# Tuning a minibinder against a flavodoxin-like protein

The target is a flavodoxin-like domain-containing protein from Lactobacillaceae.

Target sequence: MQIYINYVSIDGHNLELAEFLQAQFDKTNSVSLGSCSPQTLTKLKPGNLLILVPATYGSGEIAAPGLTMYQALSKWQGQDVYFWVLGIGDQGYGDDFCQAVLTFDQALAQTGARRLQSPLLLDYELDQANEELVCQQLNHLKEVLANE

Starting binder: MKVLKREFTFEGIRYEVVVEEDKEKGVIAARVIDLDTGNVVMTIDYPIERGKGPSRLSYDESNPEVVKRMENSAYFDELLRQAKKLYKEFRKQ

All structures and binding changes here are computed predictions, and none has been confirmed by measurement.

## The binder's second helix and its neighbors

Is Pro47Gly + Leu80Val worth synthesizing on the basis of its predicted affinity? No, it is predicted to bind worse than the parent, meaning the best design so far. In the parent, the backbone of Pro47 hydrogen-bonds to target Tyr124, while Leu80 rests on target Asp11 and Gly12. Glycine may loosen the strand and valine has less reach, but this candidate has no reliable pose to show what changes.

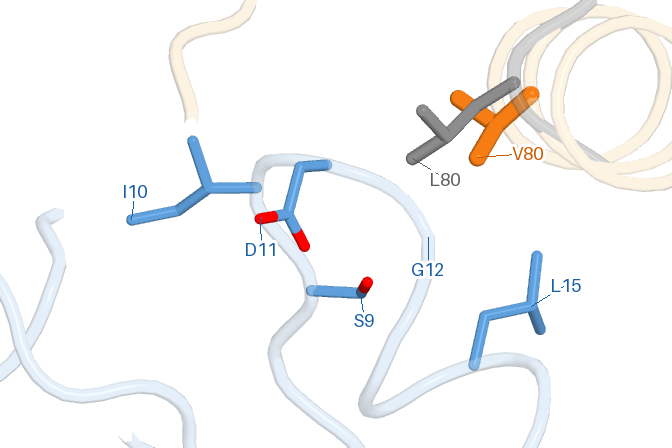
Leu80Val near target Asp11, Gly12 and Leu15, with the old side chain gray, the new one orange and target residues blue. Dashes in these pictures mark polar contacts in a single prediction; the text follows the consensus of the predictions, so the two can differ.

Would Ser62Asn + Phe76Arg + Lys84Leu be predicted to make a stronger or weaker binder? Much stronger, by prediction, and it becomes the parent. Binder Leu84 gives up lysine's hydrogen bond to target His13 and salt bridge to Glu16, yet still covers both residues and Gly12. Neither Asn62 nor Arg76 holds a steady contact. Binder Asp77 settles against target Tyr7 and Leu15, while Pro47 and Ile48 lose their backbone bonds to target Tyr124. Nonpolar cover at 84 is a plausible benefit, though the mutations share the credit.

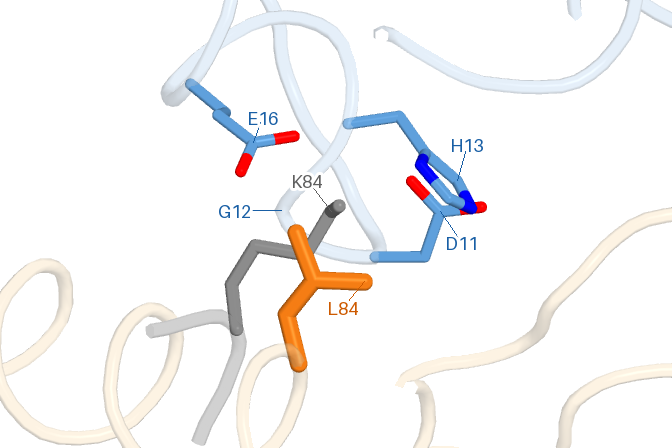
Lys84Leu beside target Gly12, His13 and Glu16.

What's the likely effect of Arg50Tyr + Leu80Asn + Lys88Gln? Likely a large loss in predicted binding. The parent's Arg50 and Lys88 form salt bridges with target Asp123 and Glu16, and Leu80 lies on target Asp11. Removing both charges and making position 80 polar could undermine these contacts, but the candidate's placement is too uncertain to tell.

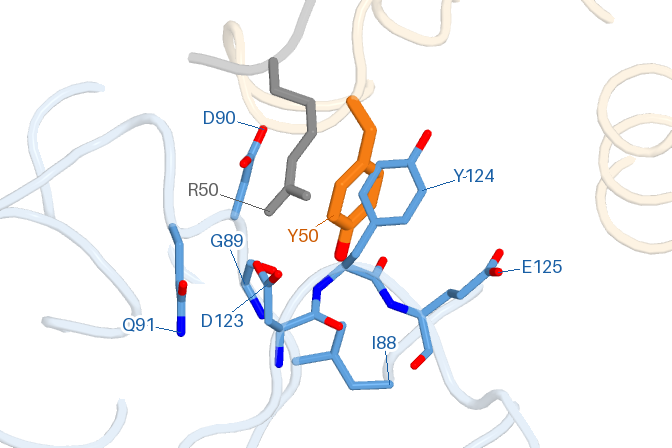
Arg50Tyr, overlaid on the parent's pose, near target Asp90, Asp123 and Tyr124.

After Ile44Lys + Leu84Thr, how well is the binder expected to bind? Probably far less well. On the fourth strand, Lys44 trades packing against target Asp11 for a bond to its backbone. The shorter Thr84 keeps target Glu16 but leaves Gly12 and His13. The binder shifts, separating its Tyr46 from target Asp11 and breaking Arg50's bridge to target Asp123.

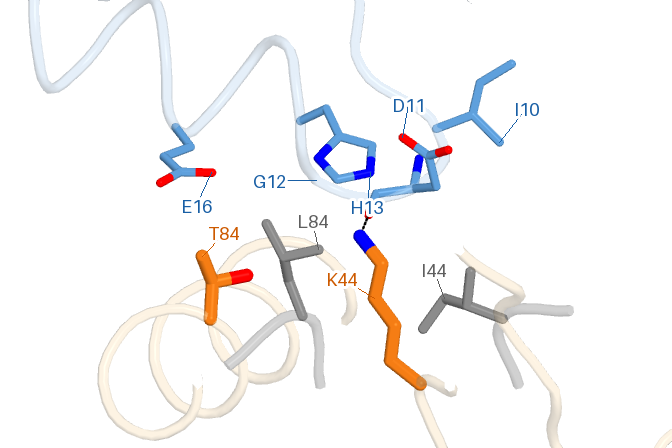
Leu84Thr and Ile44Lys around target Asp11, Gly12, His13 and Glu16.

Is Gly53Ile + Arg76Tyr + Leu84Tyr enhancing, neutral or detrimental for predicted affinity? Neutral, as modelled, so the parent stays. Binder Tyr84 covers the same patch as leucine and adds a hydrogen bond to target Glu16. Ile53 only grazes target Tyr93, as glycine did, and Tyr76 just brushes target Ser9 and Ile10. Position 84 seems able to accommodate a ring.

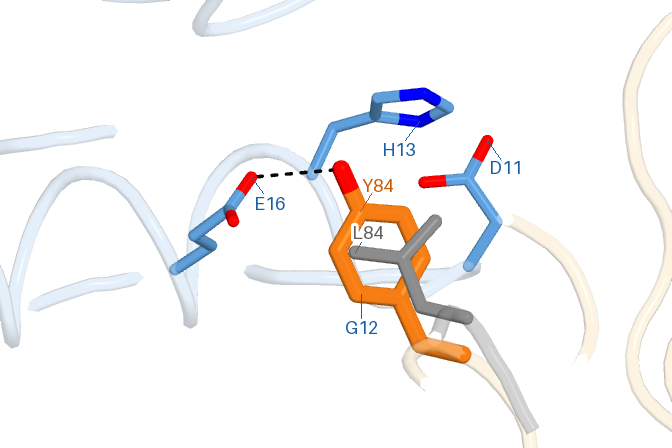
Leu84Tyr beside target Gly12, His13 and Glu16.

Is Tyr46Lys + Asp77Met worth making, judging by its computed affinity? No, it is predicted to bind much worse. The parent's Tyr46 packs against target Asp11 and bonds to its backbone, while Asp77 hydrogen-bonds to target Tyr7. Neither replacement preserves the original chemistry, and without a dependable pose the blame cannot be divided.

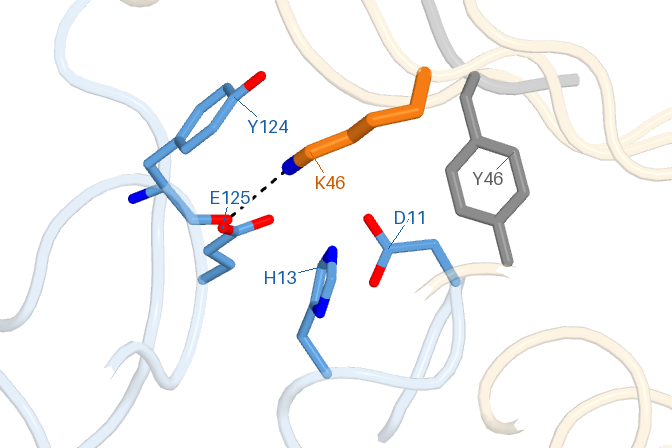
Tyr46Lys near target Asp11, His13 and Tyr124.

Would Pro54Ala + Leu84Ala be expected to give a stronger or weaker binder? A far weaker one is predicted. In the binder's loop, Ala54 gains a backbone hydrogen bond to target Tyr93, which proline hardly touched. Ala84, however, only skims target Asp11 and Gly12. A methyl group is probably too small to cover target His13 and Glu16.

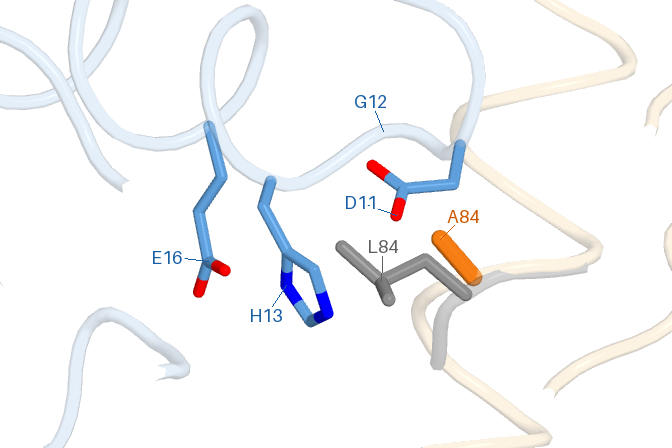
Leu84Ala near target Gly12, His13 and Glu16.

What should we expect from Leu84Lys + Tyr87Trp + Lys88Arg? Likely a steep loss in modelled binding. Binder Lys84 recovers its polar bonds to target His13 and Glu16 but no longer packs against Glu16. Trp87 leans on target His13, and Arg88 adds bonds to target Glu125 and the Leu126 backbone. These gains do not explain the loss, though the cost of pulling charges out of water might.

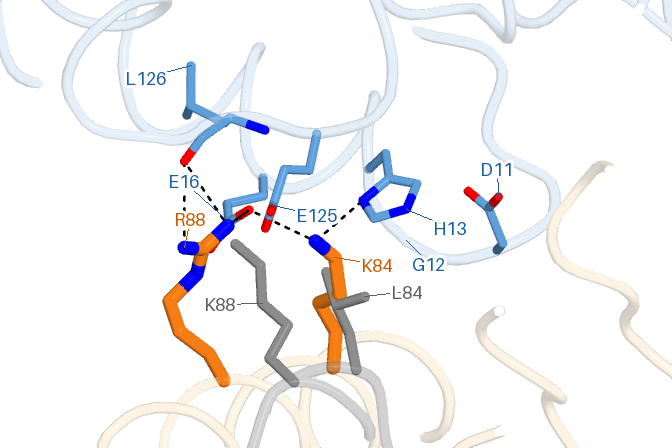
Leu84Lys and Lys88Arg near target His13, Glu16, Glu125 and Leu126.

How well is the binder predicted to bind after Tyr46Arg + Leu80Ile? Probably much less well. Arg46 forms a salt bridge with target Asp11 in place of tyrosine's packing and backbone bond. Ile80 makes only glancing contact with that residue, where leucine packed against it. This target loop may need a close fit more than an opposite charge.

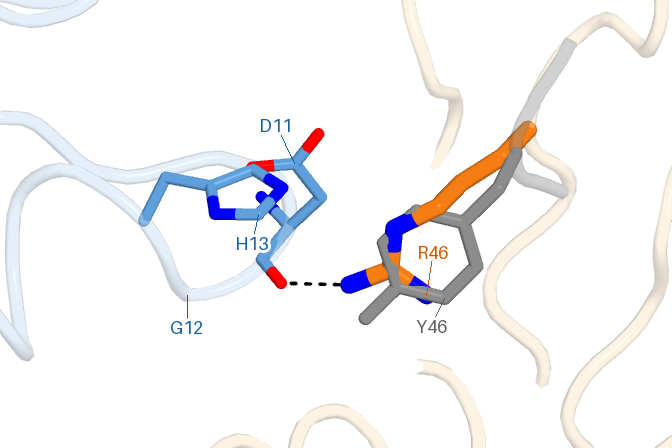
Tyr46Arg beside target Asp11, Gly12 and His13.

How would you classify the effect of Pro54Asp + Leu84Arg on computed affinity? Strongly detrimental, by prediction. Binder Asp54 adds hydrogen bonds to target Gly58 and Tyr93. Arg84 behaves like lysine, bonding to target His13 and Glu16 while giving up packing on Glu16. A charge at 84 again looks unfavorable, although losing proline's rigidity could also matter.

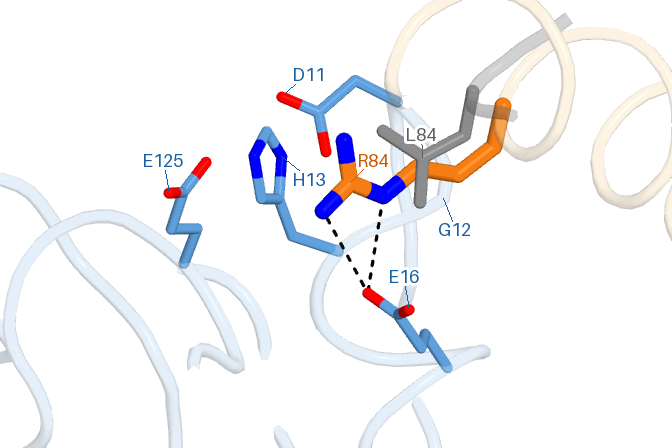
Leu84Arg beside target Gly12, His13 and Glu16.

## The binder loop facing target Asp123 and Tyr124

Is Arg50Tyr + Ser55Tyr worth synthesizing if the goal is higher predicted affinity? No, weaker binding is predicted. Binder Tyr50 still lies against target Tyr124 but cannot form the salt bridge to Asp123. Tyr55 packs on target Ile10 and Asp11 but loses serine's hydrogen bond to Asp11. The added bulk apparently does not repay the lost polar contacts.

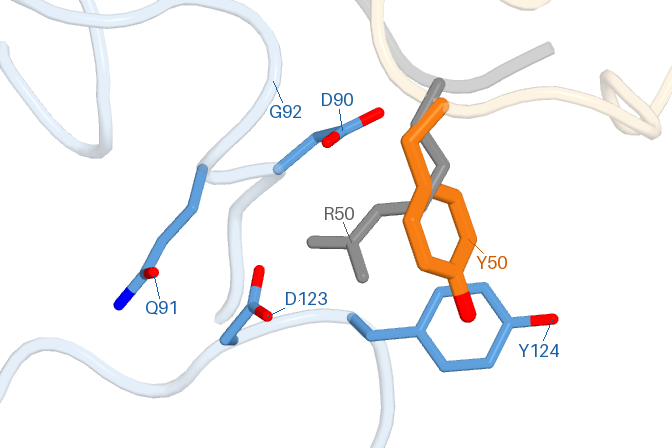
Arg50Tyr near target Asp90, Asp123 and Tyr124.

Is Arg50Ala + Tyr87Met expected to be a stronger or weaker binder? Weaker, as computed. Ala50 keeps contact with target Tyr124 but drops the bridge to Asp123. Met87 finds no steady partner, where tyrosine grazed target Tyr124, and binder Arg91 loses its bridge to target Glu125. Poorer pairing with this acidic stretch may be responsible.

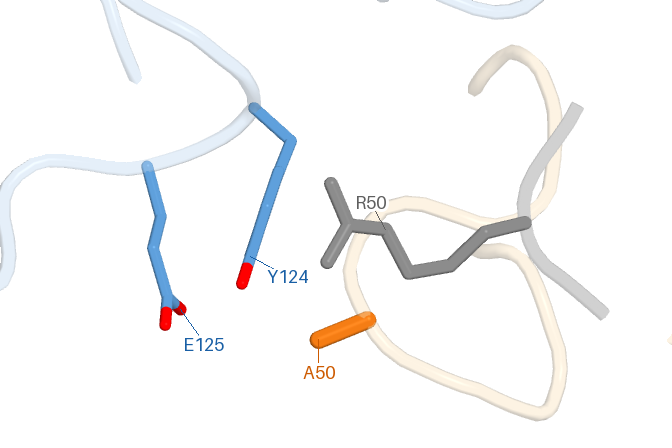
Arg50Ala near target Tyr124 and Glu125, with the parent overlaid on the new pose.

What's the likely effect of Ile44Val + Arg50Lys? A loss in binding is predicted. Val44 still packs on target Asp11, and Lys50 retains both target Asp123 and Tyr124. Elsewhere, binder Arg91 loses its bridge to target Glu125. The mutated residues' contacts offer no clear explanation, but keeping the charge at 50 does not guarantee the same result.

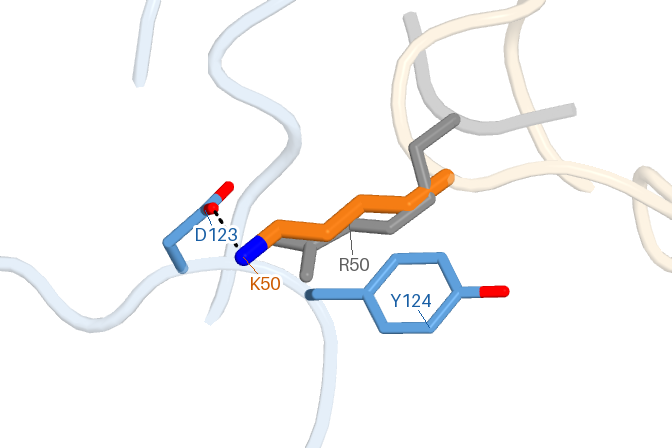
Arg50Lys beside target Asp123 and Tyr124, with the parent overlaid on the new pose.

## Around target Tyr7, Ile10 and Gly12

After Ser73Pro + Asp77Ala, how well is the binder expected to bind? Probably better, and both mutations carry forward into the new parent. Pro73 brushes target Ser35, where serine had no steady contact. Ala77 gives up the hydrogen bond to target Tyr7 and only lightly touches Tyr7 and Leu15. The contacts do not account for the gain. Removing a charge beside these largely nonpolar residues may help, as may proline's rigidity early in the helix.

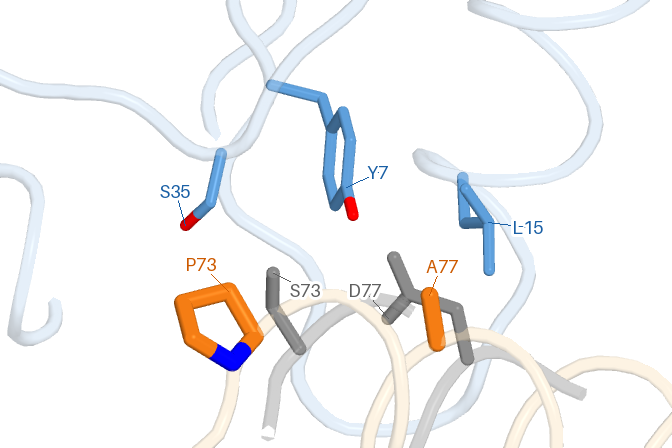
Asp77Ala and Ser73Pro near target Tyr7, Leu15 and Ser35.

Is Arg50Ile + Ala77Met enhancing, neutral or detrimental? Its predicted effect on affinity is sharply detrimental. Binder Met77 packs more fully against target Tyr7 and Leu15, but Ile50 forfeits the bridge to target Asp123. Hydrogen bonds from binder Gly51 to target Asp90 and from binder Arg91 to target Tyr124 also disappear. Any benefit from methionine seems outweighed at the acidic patch.

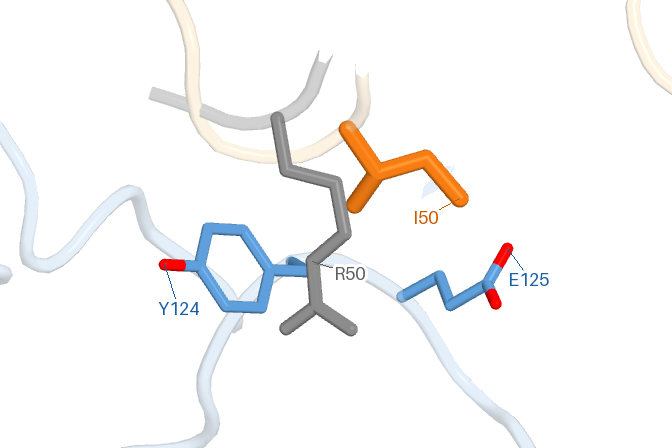
Arg50Ile near target Tyr124 and Glu125, with the parent overlaid on the new pose.

Is Ser55Asp + Leu57Trp + Lys88Ile worth making, given its modelled affinity? No, it is expected to bind far worse, and no convincing pose emerges. Aspartate at 55 would put a negative charge beside target Asp11, serine's bonding partner. Ile88 cannot keep lysine's bridge to target Glu16. The effect of tryptophan, where leucine grazed target Ile10, cannot be separated out.

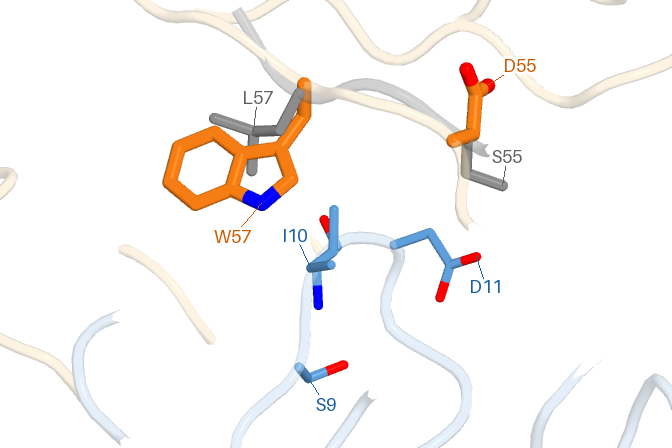
Ser55Asp and Leu57Trp, overlaid on the parent's pose, near target Ser9, Ile10 and Asp11.

Would Leu57Tyr + Leu79Tyr be expected to make a stronger or weaker binder? Stronger, by prediction, and it becomes the parent. Binder Tyr57 packs against target Ile10, and their backbones form a hydrogen bond. Binder Arg56 now meets target Ile10 and bonds to the target's own Tyr57, while Arg50 adds a bridge to target Asp90. Position 79 makes no steady contact before or after, so a better seated loop is the likelier explanation.

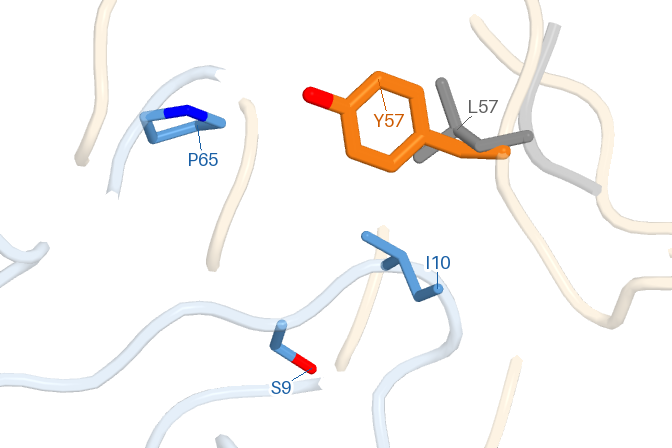
Leu57Tyr near target Ser9, Ile10 and Pro65.

What's the likely effect of Tyr57Leu + Leu84Tyr? Likely a loss in predicted binding, so the parent stays. Binder Leu57 packs on target Ile10 but lacks the backbone bond, and Arg56 lets go of target Ile10 and Tyr57. Tyr84 keeps leucine's coverage and adds a bond to target His13. Because Tyr84 appeared earlier in a neutral candidate, suspicion falls on position 57.

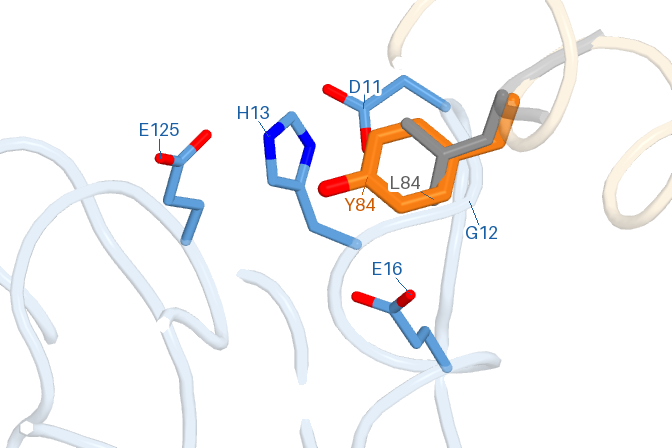
Leu84Tyr beside target Gly12, His13 and Glu16.

## What this target wants from a binder

The best design carries Leu57Tyr + Ser62Asn + Ser73Pro + Phe76Arg + Asp77Ala + Leu79Tyr + Lys84Leu. It has a confidently modelled interface and is predicted to bind far better than the start.

Final binder: MKVLKREFTFEGIRYEVVVEEDKEKGVIAARVIDLDTGNVVMTIDYPIERGKGPSRYSYDENNPEVVKRMENPAYRAEYLRQALKLYKEFRKQ

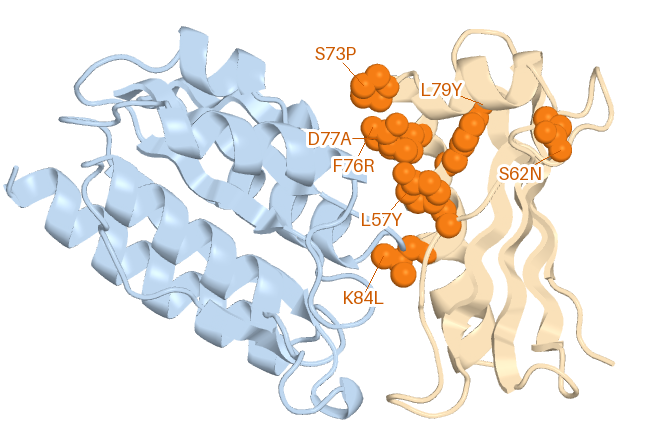
The final complex, with the target pale blue, the binder pale orange and side chains that differ from the start as orange spheres.

The predictions favor a close fit around the target stretch from Ile10 to Glu16. Binder Ile44 and Leu80 supply nonpolar packing at target Asp11, while Tyr46 and the small Ser55 supply hydrogen bonds. Binder position 84 suits a sizeable uncharged side chain over target Gly12, His13 and Glu16, with leucine preferred and tyrosine possibly tolerated. Tyrosine at binder position 57 appears to seat the loop on target Ile10, and a small alanine suffices at 77.

Around this center, the predictions favor positive charges facing target acids: binder Arg50 with Asp90 and Asp123, Arg81 with Glu19, Lys88 with Glu16, and Arg91 with Glu125. Every candidate that replaces Arg50 is predicted to bind worse.

Since mutations always come in groups, these single-position preferences remain inferences. The predictions argue against small or charged residues at binder position 84, basic residues at 44 or 46, and an acid or bulky ring at 55. They also discourage giving up close packing merely to add a salt bridge.